Student: The target is a VRR-NUC domain-containing protein from Sphingomonadaceae, with this sequence: MAELEAEIEDDVVAWAVLRGWLVRKMVYPGRRGCPDRWFFKAGRLVIIEFKRAITGRLSGNQGRERKRFAEAGWTVHVVDDRDTACMLLEGKPYVRD

The starting design is a 63-residue minibinder: PSPIEALVEIIEDMFFAIREHPSEETGEAIQDILDVLNALLRMFPLSPSERRAINRLKRIILQ

Predicted starting complex, target first:
Amino acid sequence: MAELEAEIEDDVVAWAVLRGWLVRKMVYPGRRGCPDRWFFKAGRLVIIEFKRAITGRLSGNQGRERKRFAEAGWTVHVVDDRDTACMLLEGKPYVRD
Amino acid sequence: PSPIEALVEIIEDMFFAIREHPSEETGEAIQDILDVLNALLRMFPLSPSERRAINRLKRIILQ
């Protein structure tokens, strides 16, 4: 059974905090589609949108926000498993397939 | 604008959206924005213009 995105997100946040990351959840009622979690450490900002495994799709609002961040020079990473998120936070290139 | 200055503009839009849709979570959301702005000031090597952009937004938020 696929893990719920909240469980993966909580696991990744706990992992990151133990390693010195400042983590903030940036979800608010006036603006749908904002990326879920922002991770800060030593001149790095990593922005991650957690989605349900395999069946999750970005909403139209999430797609527009991701494009807006990309145009500003910031990648919003869409992640459905904890190992991928942890690799991003370690600074290793994401390579899958 | 630099990637930091552009990010500050995105954050400013978040702040005004929060203000226009108040809820029981408004105080925490605004504090989260302030924490992000302070994290940028503390953790990034910023140009003078980037620092000014961040501090300008903090002033707007804090009045």

What site does it cover?

Tutor: A hydrophobic patch formed by the target's Met26, Trp38 and Phe40 on strands, Phe69 on a helix and Trp74 on a loop, bordered by the charged Arg24, Glu65 and Arg68. The binder lays its first two helices across it. All structures and outcomes here are computed predictions, not measurements.

Student: Would the D13V, V36L variant bind more weakly than the starting design, or more strongly?

Tutor: More weakly, by prediction, so both substitutions are dropped. On the binder's first helix, valine gives up Asp13's salt bridge to target Arg68. On the second, Leu36 keeps the target's Met26, Trp38 and Phe40 but loses Arg24. Binder Met14 also parts from target Trp38 and Phe69. Either substitution could be responsible.

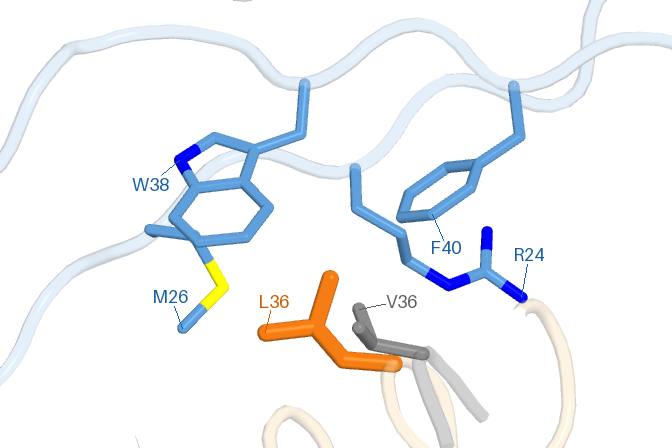
V36L, with the old side chain gray, the new one orange, and target Arg24, Met26, Trp38 and Phe40 blue. In every panel, a dashed line is a polar contact in that particular model; the text goes by what most predictions agree on, which may be fewer bonds.

Student: After I10E and H21L, how well does this binder bind?

Tutor: It is expected to bind less well. Binder Ile10 rests against target Arg68 and Phe69. Glutamate forms a salt bridge with the arginine, but leaves the ring and sits near the target's like-charged Glu65, plausibly a poor trade. In the binder's loop, Leu21 adds contact with target Pro29, though its own effect is unknown.

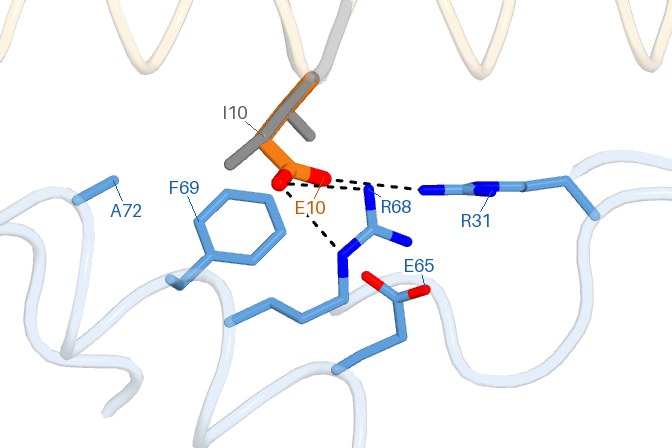
I10E beside target Glu65, Arg68 and Phe69.

Student: Tell me whether the L7I variant gains or loses affinity.

Tutor: Neither; predicted affinity is about unchanged, and the binder keeps Leu7. Both side chains nestle among target Trp38, Phe69 and Trp74, suggesting that this aromatic cluster accepts either shape of a medium-sized hydrophobic residue.

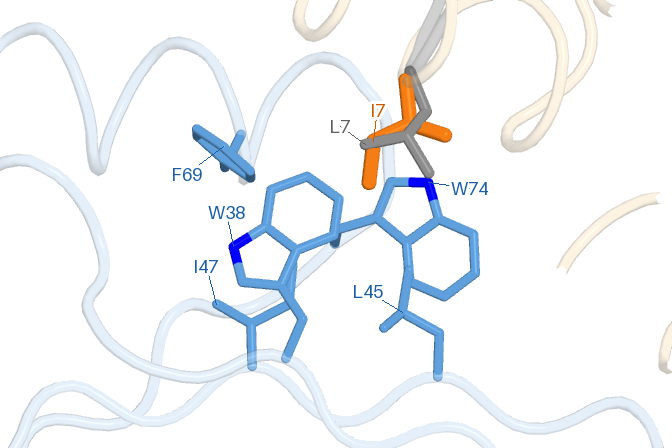
L7I among target Trp38, Phe69 and Trp74.

Student: Does A6V outperform the best design so far?

Tutor: No, it is predicted to underperform. Valine touches target Ala72 just as alanine does, but other contacts along the first helix shift: binder Met14 loses target Phe69, and binder Ile18 moves from target Tyr28 to Pro29. The extra bulk may nudge a closely fitted helix.

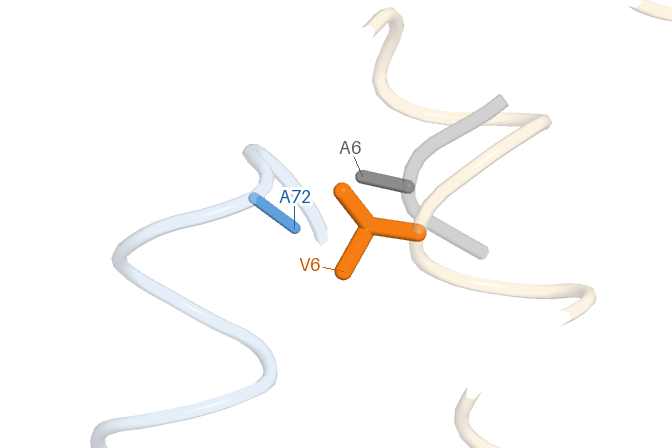
A6V facing target Ala72.

Student: Explain what L7H with M43L does to binding.

Tutor: It severely impairs predicted binding, and the binder can no longer be placed reliably, so its new contacts are unknown. Beforehand, binder Leu7 sits in the aromatic cluster, while binder Met43 lies against target Leu22 and Phe40. The more polar histidine may suit that cluster badly, but M43L could contribute too.

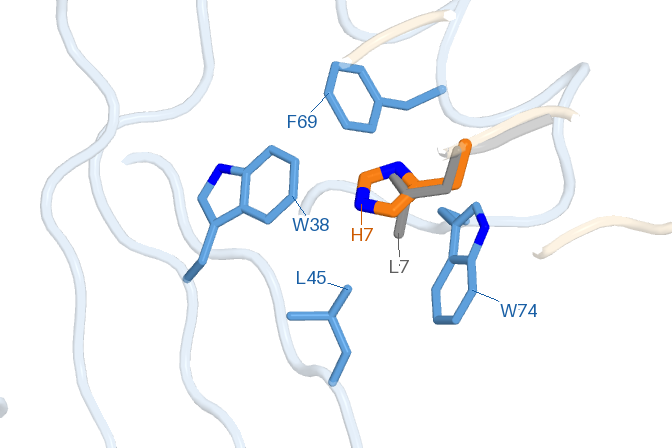
L7H laid onto the earlier design's pose, with target Trp38, Phe69 and Trp74.

Student: Would A17S make binding weaker or stronger?

Tutor: Probably neither; the predictions are roughly equal, so alanine stays. Binder Ala17 only grazes target Gly30 and Arg31. Serine meets Pro29 in the same loop, while binder Ile18 loses target Tyr28. Either small residue seems acceptable at this edge.

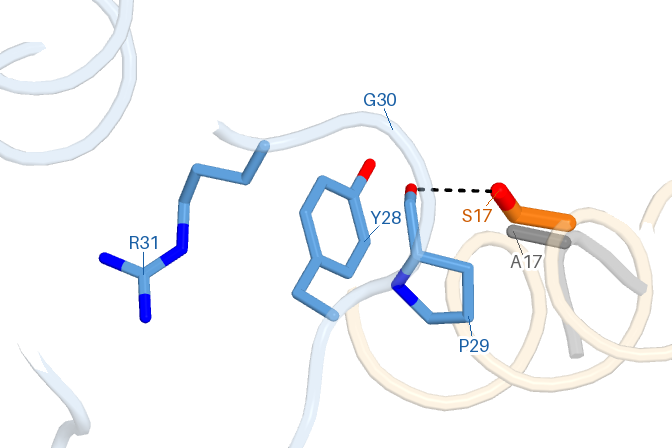
A17S near target Tyr28, Pro29, Gly30 and Arg31.

Student: How well does the binder bind after P3R and A29E?

Tutor: Far better than before, the prediction says, and this becomes the best design so far. Binder Arg3 keeps proline's packing and backbone hydrogen bond with target Trp74, and adds a hydrogen bond to the backbone of target Gly73. On the second helix, where Ala29 has no lasting contact, Glu29 reaches target Val27 and forms a salt bridge with target Arg32. Both longer side chains find polar partners around the hydrophobic patch, and neither can be given the credit alone.

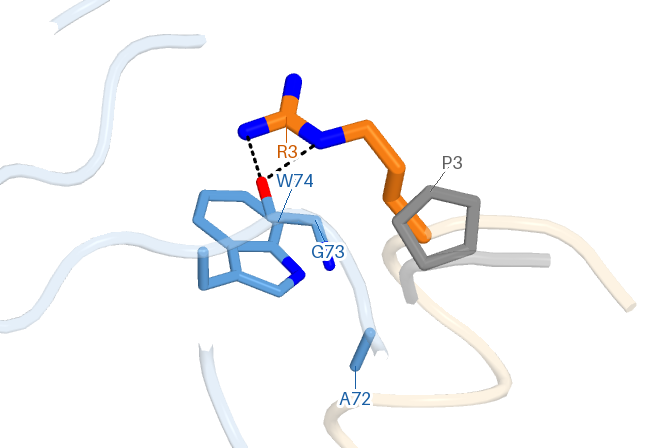
P3R beside target Ala72, Gly73 and Trp74.

Student: Does adding D32E gain or lose affinity?

Tutor: Neither; computed affinity is much the same, and Asp32 is retained. That binder aspartate just brushes target Lys25, whereas the longer glutamate makes a salt bridge with target Arg24. Meanwhile binder Glu29 loses its bridge to target Arg32, so one pairing may simply offset the other.

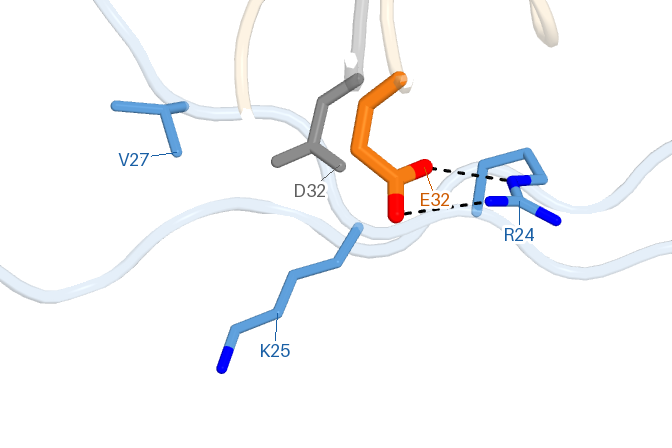
D32E near target Arg24, Lys25 and Val27.

Student: Does the E25Q, I33P variant outperform the best design so far?

Tutor: No, it is expected to underperform. Binder Glu25 and Ile33 lightly touch target Arg32 and Met26 respectively, and neither replacement holds a contact. The salt bridges from binder Glu29 and Asp35 also disappear. Proline lacks the backbone hydrogen that helices use for bonding and may distort the second helix, though its effect isn't isolated.

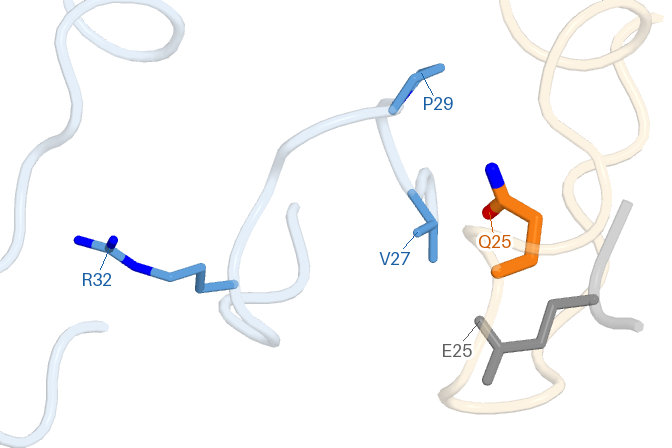
E25Q with target Val27, Pro29 and Arg32.

Student: What do I4L and I33L together do to binding?

Tutor: They impair modelled binding. Binder Leu4 lies against target Trp74 as isoleucine does, and binder Leu33 makes fuller contact with target Met26. The contacts don't explain this loss.

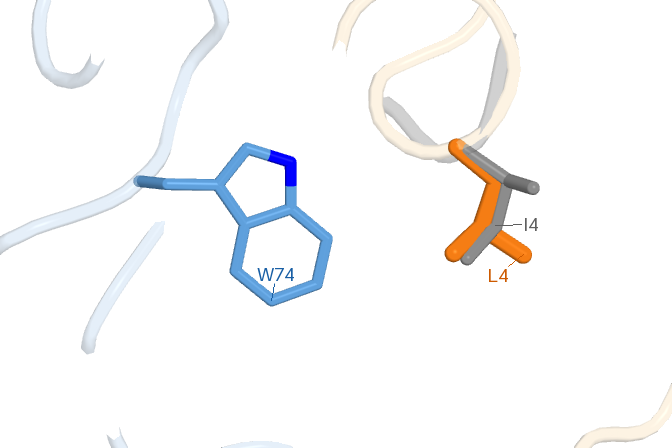
I4L next to target Trp74.

Student: Would the I11Q variant be a weaker binder, or a stronger one?

Tutor: Weaker, according to the prediction. Ile11, on the binder's first helix, presses against target Trp38, while glutamine only skims that ring and target Met26. Some contacts shift elsewhere too, but a polar amide is probably a poor replacement for hydrocarbon on this nonpolar surface.

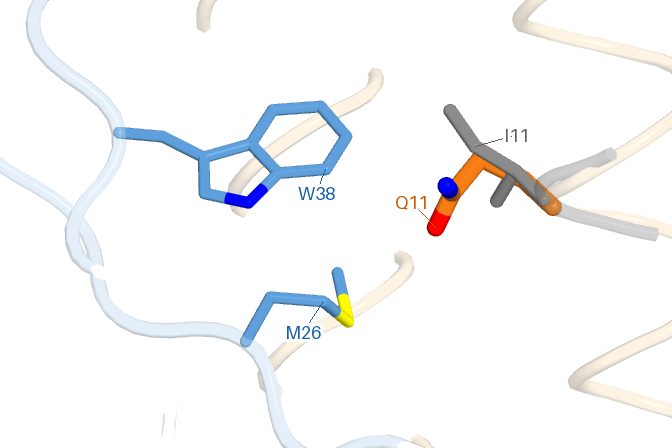
I11Q with target Met26 and Trp38.

Student: After L7Q and P45L, how well does it bind?

Tutor: Far less well, by prediction, with no trustworthy arrangement of the complex. Binder Pro45 is a loop residue that hardly meets target Gly43, whereas Leu7 contacts the target's aromatic cluster. A polar residue at position 7 is again the likelier culprit, and again a second substitution prevents certainty.

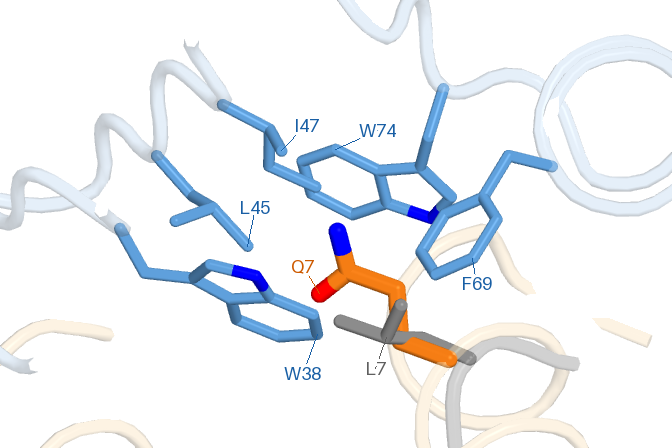
L7Q laid onto the earlier design's pose, among target Trp38, Phe69 and Trp74.

Student: Tell me whether M14I with R42Y gains or loses affinity.

Tutor: Neither; expected affinity holds about level, and the pair isn't kept. Binder Ile14 touches target Met26 and Tyr28, as methionine does in the best design so far. Binder Tyr42 gives up arginine's faint contact with target Leu22. The salt bridge from binder Asp35 to target Arg24 also goes, which suggests it is dispensable.

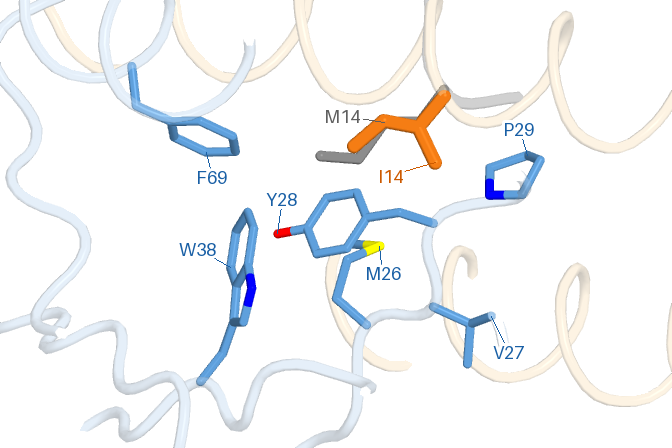
M14I near target Met26, Tyr28, Trp38 and Phe69.

Student: Does the T26E, L40Q variant outperform the best design so far?

Tutor: No, it is predicted to underperform badly, and its placement on the target is uncertain. Before the change, binder Thr26 grazes target Arg32, and binder Leu40 rests on target Phe40. Glutamine may spoil that hydrophobic footing for the second helix, although T26E could share the blame.

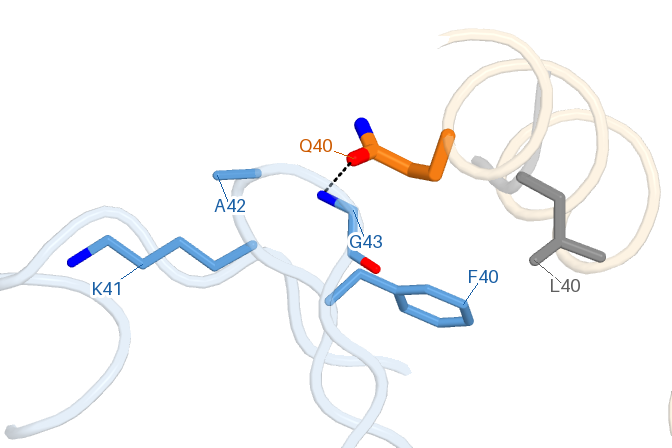
L40Q beside target Phe40, Lys41, Ala42 and Gly43.

Student: Explain what M14R does to binding.

Tutor: It enhances predicted binding and is carried forward with Arg3 and Glu29. Binder Arg14 keeps methionine's contacts with target Met26 and Tyr28 and adds the target's Pro29 and Phe69. It also hydrogen-bonds to the backbone of target Val27 and forms a salt bridge with target Glu65. Arginine seems to suit this spot because its long stem can pack while its charged tip reaches polar partners. The gain comes even though binder Asp35 loses its bridge to target Arg24.

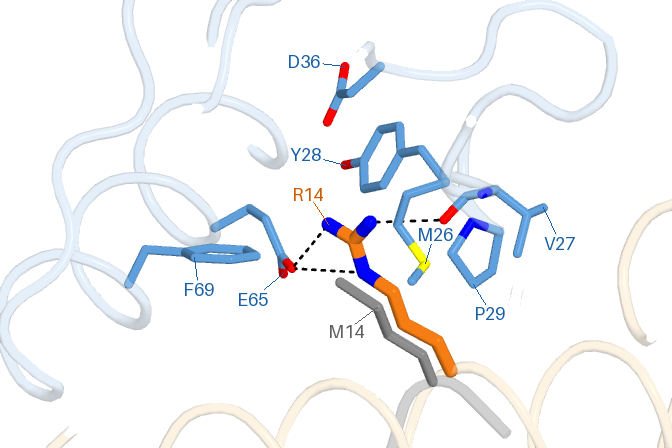
M14R among target Met26, Val27, Tyr28, Pro29, Glu65 and Phe69.

Student: Would A6W with E25R bind more weakly than that design, or more strongly?

Tutor: Much more weakly, as modelled. Binder Trp6 spreads beyond target Ala72 onto Arg68, Phe69 and Trp74, but its neighbours suffer: binder Leu7 loses target Phe69, and binder Ile10 and Asp13 lose their hold on target Arg68. Crowding would fit the A6V result. However, binder Arg25 also loses glutamate's slight contact with target Arg32 and Gly33, and the charge reversal may matter.

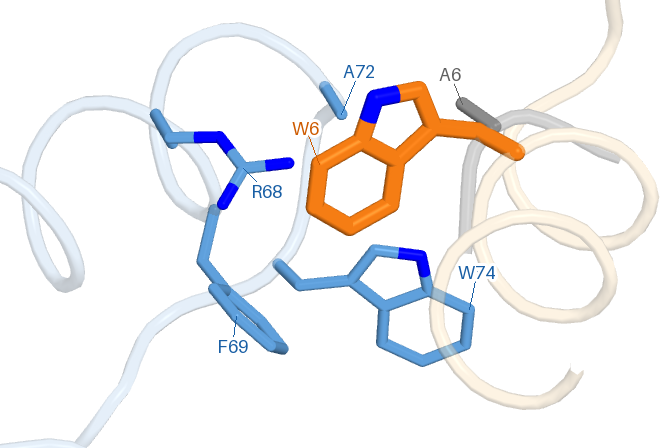
A6W with target Arg68, Phe69, Ala72 and Trp74.

Student: After E29D, how well does the binder bind?

Tutor: Less well than before, in the prediction. Aspartate keeps both the contact with target Val27 and the salt bridge to target Arg32, so the contacts offer no clear cause. Perhaps the shorter side chain reaches them with poorer geometry.

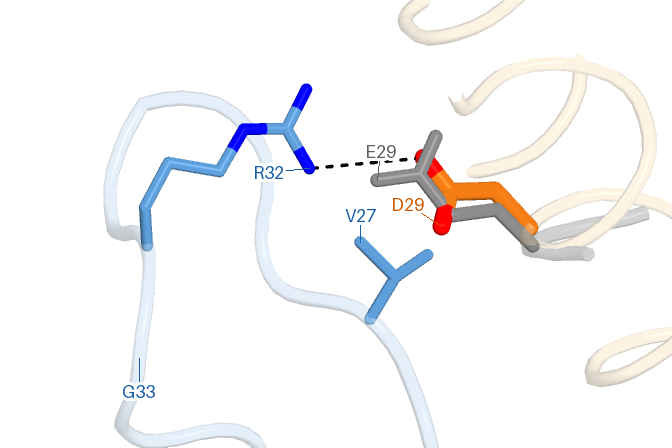
E29D near target Val27, Arg32 and Gly33.

Student: Does the A39M variant gain or lose affinity?

Tutor: Neither; predicted affinity stays about the same, so alanine remains. Ala39, on the binder's second helix, touches target Phe40, and methionine extends to the target's Leu22 and Arg24 as well. There appears to be room here, but filling it brings no evident benefit.

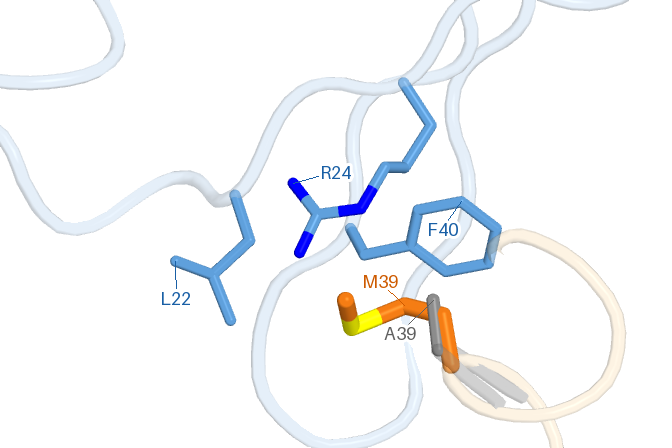
A39M beside target Leu22, Arg24 and Phe40.

Student: Which design is best overall?

Tutor: The one carrying P3R, M14R and A29E, which is predicted to bind far better than the start, with a confidently modelled interface: PSRIEALVEIIEDRFFAIREHPSEETGEEIQDILDVLNALLRMFPLSPSERRAINRLKRIILQ

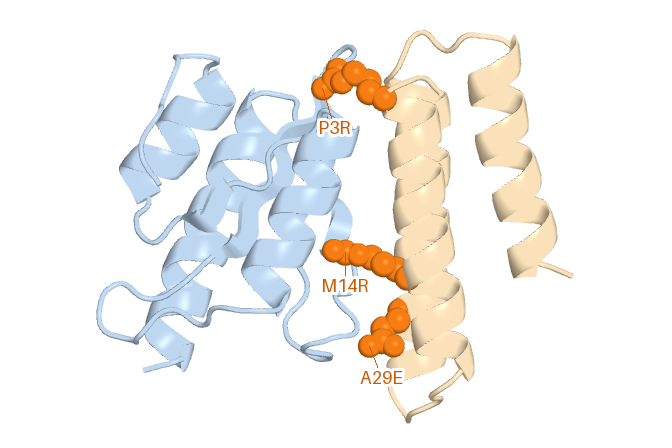
The whole final complex, with the target pale blue, the binder pale orange, and the P3R, M14R and A29E side chains as orange spheres.

Student: What does this target want from a binder?

Tutor: The predictions favor a hydrophobic centre. On the binder's first helix, that means leucine or isoleucine at position 7 against target Trp38, Phe69 and Trp74, supported by Ile10 and Ile11, with a small alanine at position 6 facing target Ala72. On the second helix, the best design keeps Val36, Leu40 and Met43 over the target's strands.

Around that centre, they favor long charged side chains that reach specific partners. The clearest case is binder Arg14, with target Glu65 and the Val27 backbone. Binder Arg3, at the backbone of target Gly73, and binder Glu29, at target Arg32, are favored as a pair, and glutamate does better than aspartate at position 29.

They disfavor extra bulk at binder position 6 and glutamine at 11. Polar residues at 7, 10 or 40 and proline at 33 also look worth avoiding, though that evidence comes from paired substitutions. Added contacts alone, as at positions 32 and 39, do not ensure better predicted binding.